# Designing a binder for a putative bacterial pre-16S rRNA nuclease

The covered surface of this putative pre-16S rRNA nuclease comprises a helix bearing both nonpolar and charged side chains, a neighbouring strand, a loop and part of the N-terminal region. The binder is a 90-residue helical miniprotein. All structures and changes in binding described here are computed, not measured.

Target sequence: MYDTSVDPRSLRSIVHRRRGAAFDYGTKRIGWAVCDEYHVTITPKGMFDRRSPSLWEEILQALDQERIGFCLVGVPLRDDGTIPPVTFEIDRFSRELEERSGRPVILVDESFSSRRAVATMLEIGDRRSTRRRRGRTDEIAAALILRDFLEDAG

Starting binder sequence: MSKNEYIKILLRIWNLFQNKSEKELRELFEKLKKNDPKSILKEIEKEMKKFEKEYEKNPDSKSPLEQSRFRDYFLALKKLFKSLKKEIKK

Predicted structure:
Amino acid sequence: MYDTSVDPRSLRSIVHRRRGAAFDYGTKRIGWAVCDEYHVTITPKGMFDRRSPSLWEEILQALDQERIGFCLVGVPLRDDGTIPPVTFEIDRFSRELEERSGRPVILVDESFSSRRAVATMLEIGDRRSTRRRRGRTDEIAAALILRDFLEDAG
Amino acid sequence: MSKNEYIKILLRIWNLFQNKSEKELRELFEKLKKNDPKSILKEIEKEMKKFEKEYEKNPDSKSPLEQSRFRDYFLALKKLFKSLKKEIKK
Repeated sequence: MYDTSVDPRSLRSIVHRRRGAAFDYGTKRIGWAVCDEYHVTITPKGMFDRRSPSLWEEILQALDQERIGFCLVGVPLRDDGTIPPVTFEIDRFSRELEERSGRPVILVDESFSSRRAVATMLEIGDRRSTRRRRGRTDEIAAALILRDFLEDAG
Repeated sequence: MSKNEYIKILLRIWNLFQNKSEKELRELFEKLKKNDPKSILKEIEKEMKKFEKEYEKNPDSKSPLEQSRFRDYFLALKKLFKSLKKEIKK
């Protein structure tokens, strides 16, 4: 469980009246979602291809177009404290995002809003859904990262 | 826990906080396989204390990312290490 109460003034000053973006770093794609500066509306925005030679240009352009003032990156921590191998790639992505964009970046523990839980709920809620085949959970997972973070910060 | 599992934990600490390449980590893994488990545990503990001490020198000057990296990565690894110490004492 990520406890943000330790330094609530720092988090509030970072996010207050700023549009936010959350990133869900996957094996092939990076899902993302944005919120408005009043933190009322959260919109899934799609995915970035990790192998795109213009990946960072696309991300930075998206941050500018959406007027993003802070970024969240989900980390898939496990209950037993183990660190999944993809975490090293997420750490590198997060540091590069901060360096290239100049925006504050915050890591968010996604163990309570994992992509697997979202995918399972979508499969249960739509017994004949094409989403049962996978591929659409990345931006929804990013939206849940934002929602959960904003509820805890607010 | 096996000696190789202890070495993997040490490499995770070194990779996350030392910014070592995959090649460097493989070379370290081969070197550390020759050490006994007690020596590996002591080295892991030393590196964790060193990183924690460096972080605590100027906590307010850390960016939001560095603060969340400490809370998510380092504390999770510290919890894992604590559990491993308990398993060895059995």

Each step mutates the incumbent, the best binder so far, and is judged against it.

## Step 1

In which direction do Tyr73 to Gln and Ala76 to Tyr move predicted binding?

Downward, so the starting design stays. In binder helix 4, Tyr73 lies against target Val75, Thr87, Asp91 and Leu107, while Ala76 grazes target Gly81. The variant cannot be placed reliably. Glutamine may cover the ring's partly nonpolar site poorly, though neither mutation is tested alone.

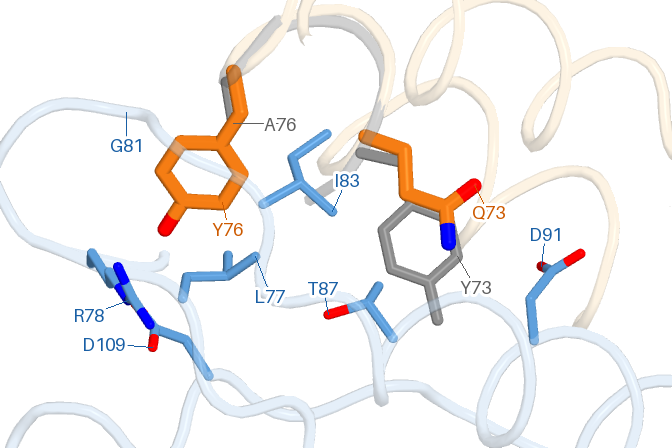
Tyr73 to Gln and Ala76 to Tyr, overlaid on the earlier pose near target Gly81, Thr87 and Asp91, with old side chains gray, new ones orange and target residues blue. Here and below, any dashes link polar atoms that lie close in one sampled model; the text follows the consensus of the predictions, so the two can differ.

## Step 2

Would you expect Ile9 to Asn and Leu75 to Lys to destabilise the complex?

No, it is predicted to be greatly stabilised, and this variant becomes the incumbent. Neither old residue touches the target steadily. Now Asn9, in helix 1, meets target Thr82, and Lys75, in helix 4, brushes target Asp109, although binder Tyr73 loses target Thr87. Polar side chains plausibly suit these polar neighbours, but such modest contacts hardly explain the gain's size.

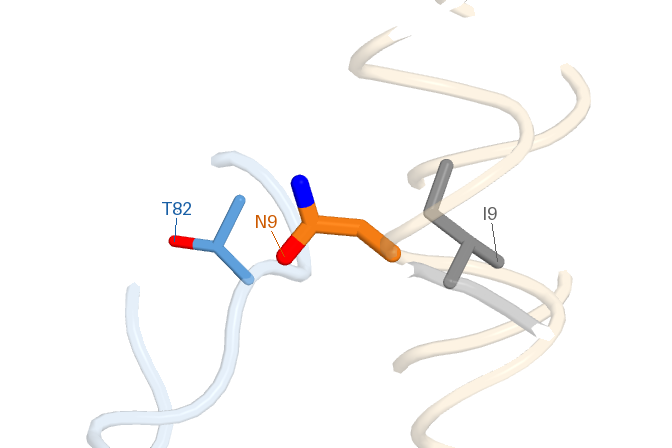
Ile9 to Asn beside target Thr82.

## Step 3

Should Tyr55 to Phe with Leu65 to Gln count as a gain-of-binding variant?

No, predicted binding falls sharply, and no dependable pose emerges. Tyr55, in helix 3, has no steady target contact. Leu65, in helix 4, nestles among target Ser94, Arg95, Glu98, Val105 and Leu107, with a backbone hydrogen bond to Val105. A polar amide in this nook between helix and strand is the likelier cause.

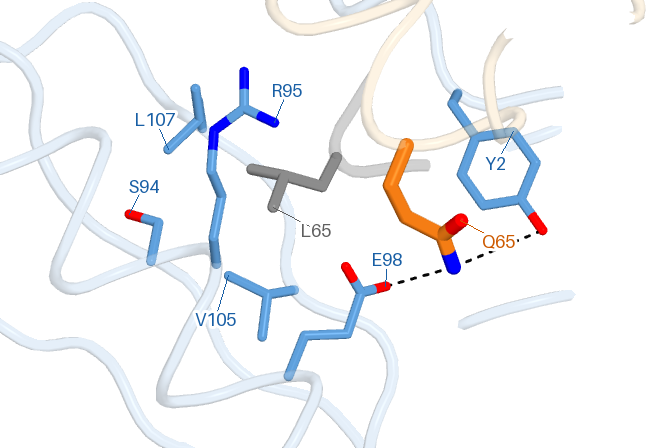
Leu65 to Gln among target Ser94, Arg95, Glu98, Val105 and Leu107.

## Step 4

Is Ile13 to Lys with Glu52 to Arg better, worse or the same for binding?

Much worse, by prediction, with no trustworthy placement. Ile13, in helix 1, rests on target Ile83, whereas Glu52, in helix 3, makes no lasting contact. Putting a charge into an isoleucine pairing is probably costly, though the charge reversal at 52 could contribute.

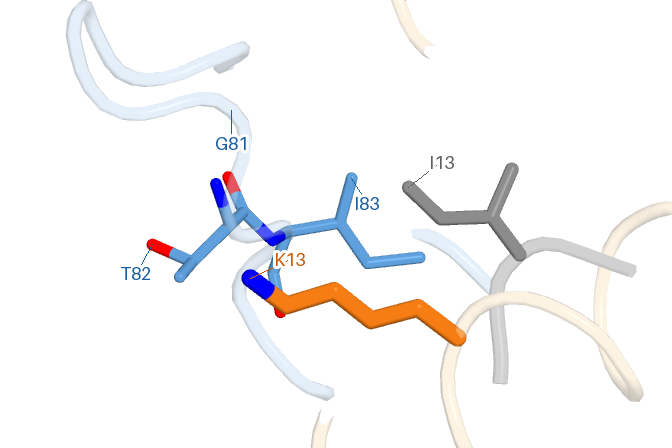
Ile13 to Lys, overlaid on the earlier pose near target Gly81, Thr82 and Ile83.

## Step 5

Which way does predicted binding go with Tyr73 to Met and Lys75 to Gln?

Downward. Met73 still touches target Asp91 and Leu107 but cannot make the incumbent tyrosine's hydrogen bond to Asp91. Gln75 gives up the light contact with target Asp109, which binder Asp72 now approaches with a like charge. Binder Ala76 trades target Gly81 for Ile83, and binder Asn9 and Leu80 leave target Thr82. Poorer polar pairing may underlie the loss.

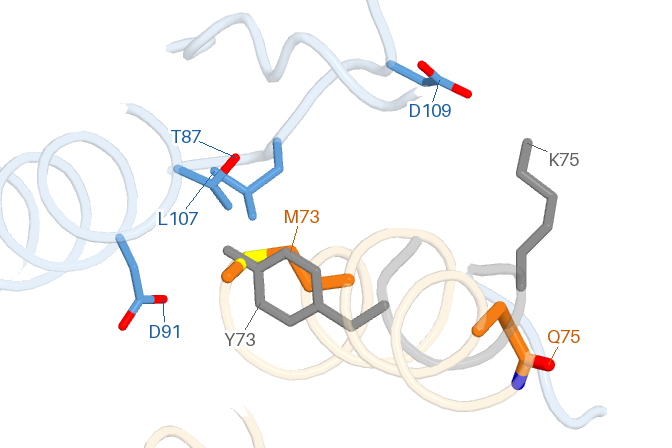
Tyr73 to Met and Lys75 to Gln near target Asp91, Leu107 and Asp109.

## Step 6

Are Leu65 to Met and Arg69 to Lys likely to destabilise the complex?

Yes, severely, in the prediction, leaving the pose uncertain. Arg69, in helix 4, forms a salt bridge with target Asp91 and lies on Leu107, close to the like-charged Arg95. Lysine keeps the charge and methionine keeps Leu65's nonpolar character, so shape probably matters at one or both positions.

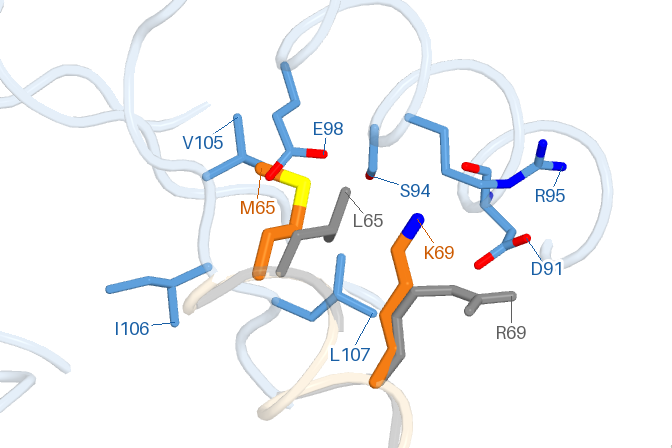
Leu65 to Met and Arg69 to Lys, overlaid on the earlier pose near target Asp91, Arg95 and Leu107.

## Step 7

Does Leu65 to Lys with Ser68 to Trp gain binding?

No, it is predicted to lose heavily and finds no convincing pose. Ser68, in helix 4, sits against target Ile106 and Leu107, hydrogen-bonding to the latter's backbone. Tryptophan probably crowds this close approach, while lysine brings charge into Leu65's nook.

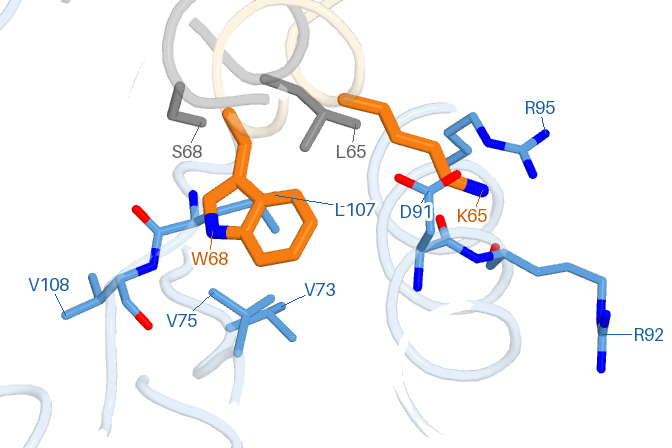
Leu65 to Lys and Ser68 to Trp, overlaid on the earlier pose near target Asp91, Arg95 and Leu107.

## Step 8

How does Ser68 to Thr with Lys79 to Asn compare with the incumbent?

Predicted binding is about the same, and the incumbent stays. Thr68 keeps the hydrogen bond and packing with target Leu107 but loses Ile106. Further along helix 4, Lys79's contact with target Gly81 gives way to Asn79 grazing target Asp79. A small hydroxyl side chain appears sufficient at 68.

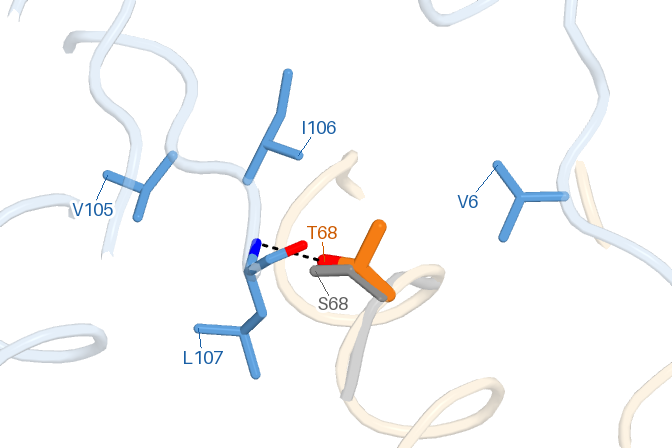
Ser68 to Thr beside target Val105, Ile106 and Leu107.

## Step 9

In which direction do Ser68 to Arg and Tyr73 to Trp shift predicted binding?

Steeply downward, with no reliable pose. Both mutations add bulk and remove a hydroxyl: Ser68 bonds to the target's Leu107 backbone, and Tyr73 to target Asp91. Crowding or lost hydrogen bonds could be responsible.

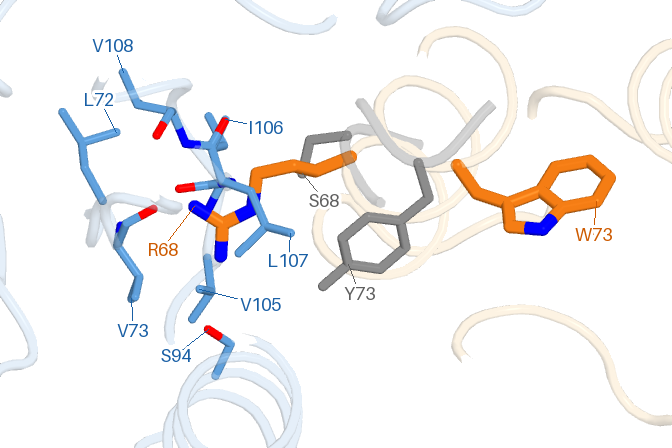
Ser68 to Arg and Tyr73 to Trp, overlaid on the earlier pose near target Ser94, Ile106 and Leu107.

## Step 10

Would you expect Phe70 to Tyr and Tyr73 to Gly to destabilise the complex?

Yes, a large destabilisation is predicted, and the binder's position becomes unclear. Phe70, in helix 4, has no steady target partner. Glycine removes the ring that meets target Asp91 and Leu107 and can also loosen a helix, making it the stronger suspect.

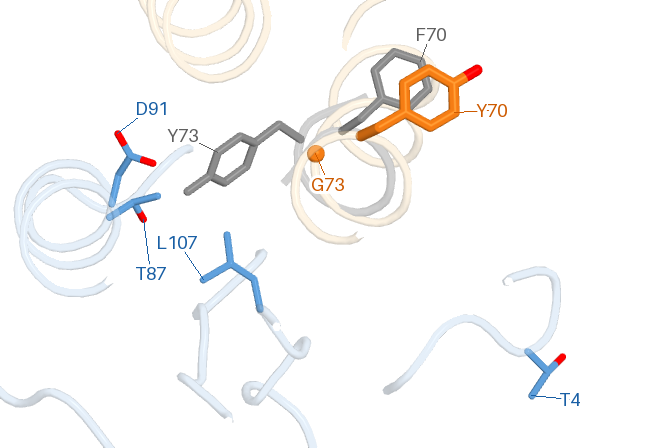
Tyr73 to Gly and Phe70 to Tyr, with target Thr4, Thr87, Asp91 and Leu107.

## Step 11

Should Arg12 to Met with Asn15 to Glu count as a gain-of-binding variant?

Yes, it gains predicted binding and becomes the incumbent. In helix 1, Arg12 only skims target Phe88, while Met12 lightly touches both Phe88 and Ile83. Glu15 lies against Phe88, where Asn15 has no steady contact. Fuller coverage of this nonpolar patch may explain the gain, which belongs to the pair.

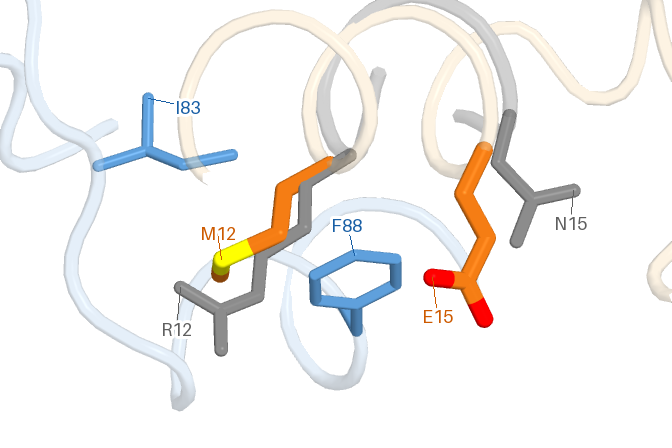
Arg12 to Met and Asn15 to Glu beside target Ile83 and Phe88.

## Step 12

Is Leu65 to Gln with Ala76 to Ser better, worse or the same for binding?

Far worse, as modelled, with no settled pose. Ala76 rests on target Gly81, and serine makes that spot more polar. Gln65 has now accompanied a large loss with different partner mutations, strengthening the inference that the nook by target Val105 and Leu107 needs leucine.

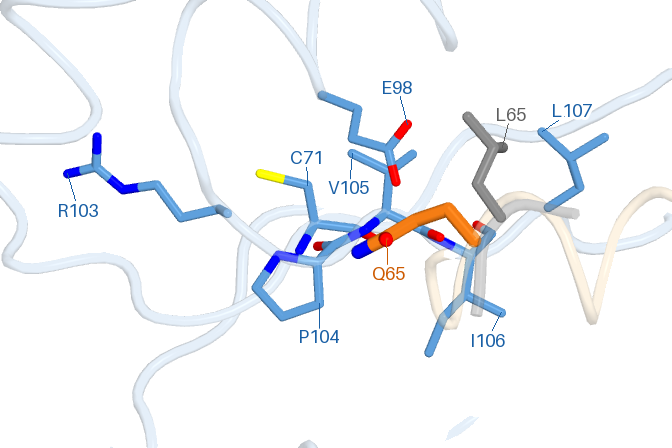
Leu65 to Gln, overlaid on the earlier pose near target Glu98, Val105 and Leu107.

## Step 13

Which way do Leu16 to Val and Ser63 to Asn move predicted binding?

Sharply downward, and the variant cannot be placed with confidence. Leu16, in helix 1, spans target Ile83, Thr87, Phe88 and Asp91. Ser63, in a loop, merely brushes target Tyr2 and Glu98. The shorter valine may fail to reach across leucine's patch.

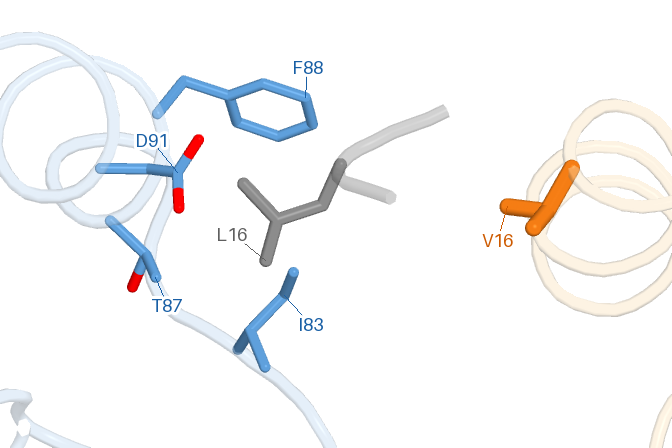
Leu16 to Val, overlaid on the earlier pose near target Ile83, Thr87, Phe88 and Asp91.

## Step 14

Are Asn9 to Gln and Lys62 to Leu likely to destabilise the complex?

Yes, it is predicted to be less stable. Gln9 retains asparagine's contact with target Thr82, while Leu62, in the binder loop, loses lysine's faint touch on target Tyr2. These small differences do not clearly explain the decline.

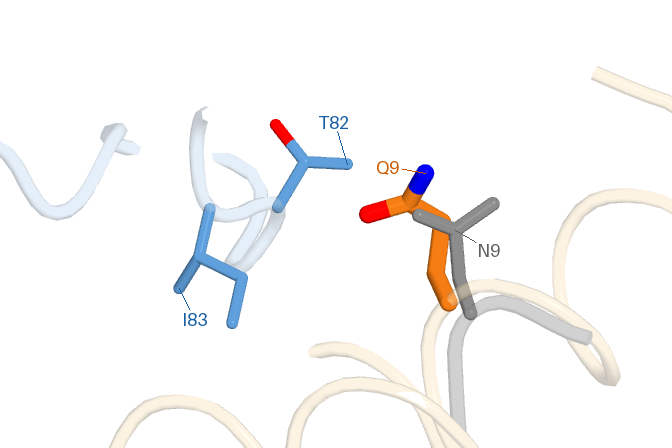
Asn9 to Gln beside target Thr82 and Ile83.

## Step 15

Does Leu16 to Phe with Pro64 to Leu gain binding?

No, a large loss is predicted, without a credible pose. Pro64 begins helix 4 and lies against target Tyr2 and Ile14. Leucine there may disturb the helix's start, while phenylalanine may be too bulky for Leu16's place beside target Phe88.

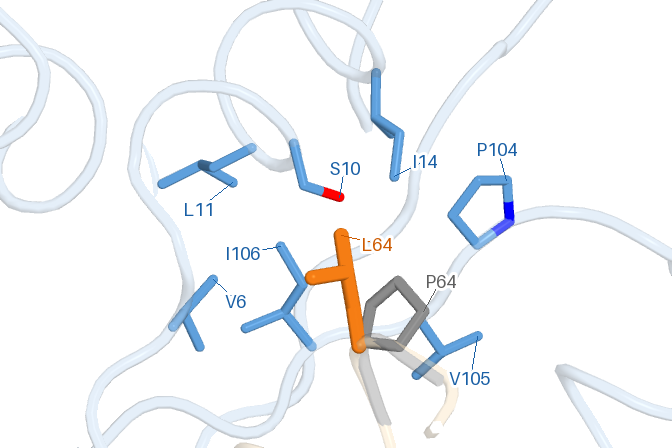
Pro64 to Leu near target Val6, Leu11 and Ile14.

## Step 16

How does Leu16 to Ile with Gln67 to Lys compare with the incumbent?

Its predicted binding is much worse, and its pose is unresolved. Gln67, in helix 4, contacts target Tyr2, and lysine adds charge there. Isoleucine matches leucine's size but branches nearer the backbone. Together with the valine and phenylalanine variants, this suggests that shape matters at 16, though each carries a second mutation.

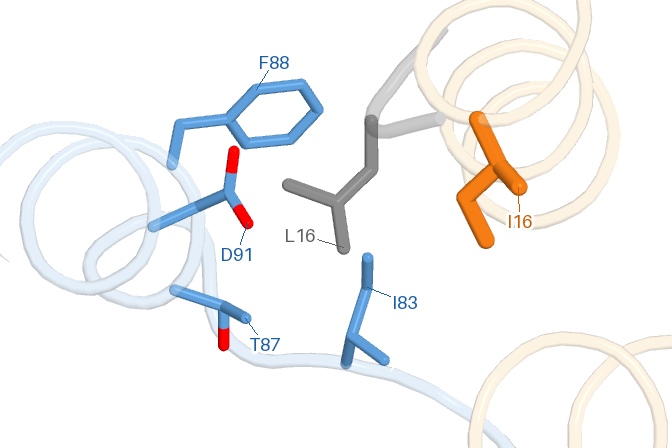
Leu16 to Ile, overlaid on the earlier pose near target Ile83, Thr87, Phe88 and Asp91.

## Step 17

In which direction do Met12 to Val and Ala76 to Tyr shift predicted binding?

Downward, despite new contacts. Val12 sits more firmly on target Ile83 and Phe88. Where alanine meets only target Gly81, Tyr76 reaches Leu77, Arg78 and Ile83 and hydrogen-bonds to the Arg78 and Thr82 backbones.

The pose shifts, however. Binder Met1 and Asn9 gain target Gly81, and binder Lys79 swaps Gly81 for a salt bridge with target Asp79. Binder Asp72 loses target Leu77, and binder Leu80 loses target Thr82. The large ring may displace the binder from a better fit.

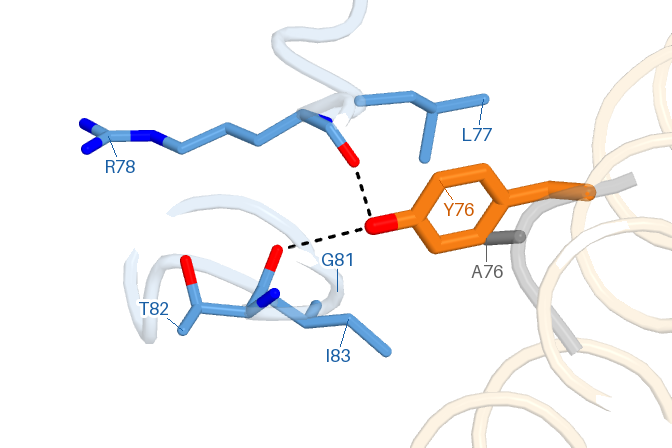
Ala76 to Tyr among target Leu77, Arg78, Gly81, Thr82 and Ile83.

## Step 18

Would you expect Lys62 to Tyr and Gln67 to Ile to destabilise the complex?

Yes, the predicted destabilisation is large. Both positions lose target Tyr2: Tyr62 has no steady partner, and Ile67 meets target Val6 instead. Binder Glu52 picks up Tyr2, Tyr55 reaches Val6, and Met1 touches target Thr82. Rearrangement around the target's N-terminus may be unfavourable, but the contacts do not explain so large a loss.

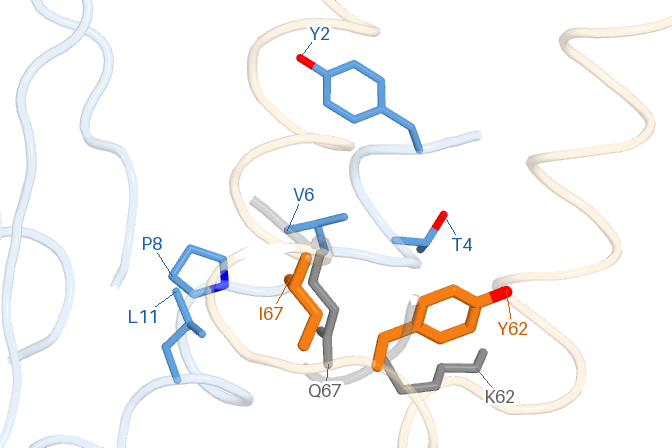
Gln67 to Ile and Lys62 to Tyr near target Tyr2, Thr4 and Val6.

## What the target wants

The best design is the incumbent from step 11, carrying Ile9 to Asn, Arg12 to Met, Asn15 to Glu and Leu75 to Lys. It is predicted to bind far better than the start, with a confidently modelled interface.

Final binder sequence: MSKNEYIKNLLMIWELFQNKSEKELRELFEKLKKNDPKSILKEIEKEMKKFEKEYEKNPDSKSPLEQSRFRDYFKALKKLFKSLKKEIKK

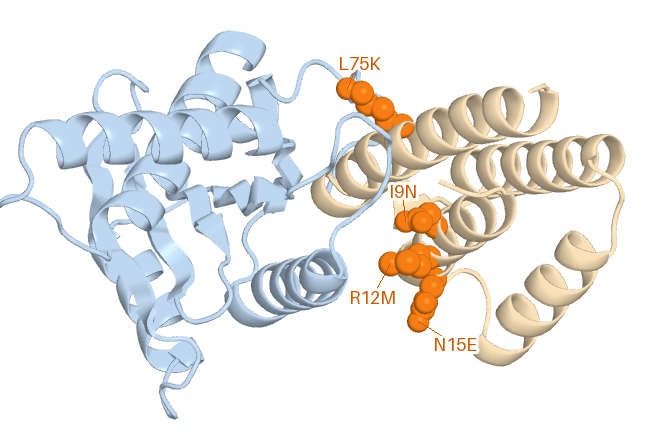
The final complex, with the target pale blue, the binder pale orange and side chains that differ from the start as orange spheres.

Because the mutations come in pairs, preferences at single positions remain inferences. In binder helix 4, the predictions favour leucine at 65 between the target's helix and strand, and a small hydroxyl side chain at 68 for the target's Leu107 backbone. They favour Arg69 and Tyr73 for polar bonds to target Asp91 and packing against Leu107. Binder Pro64 and Gln67 cover target Tyr2, and a small Ala76 suits the target's Gly81 loop.

In binder helix 1, the predictions favour Leu16 and a nonpolar residue at 13 against the target's Ile83 and Phe88 patch. The gains come at the interface's edges, from Met12 with Glu15 beside that patch, and from Asn9 with Lys75 near target Thr82 and Asp109.

The predictions argue against replacing binder Leu16, Leu65 or Tyr73, even with similar residues, and against charge at 13 or bulk at 68 and 76. Extra contacts are no assurance of better predicted binding when the pose shifts to make them.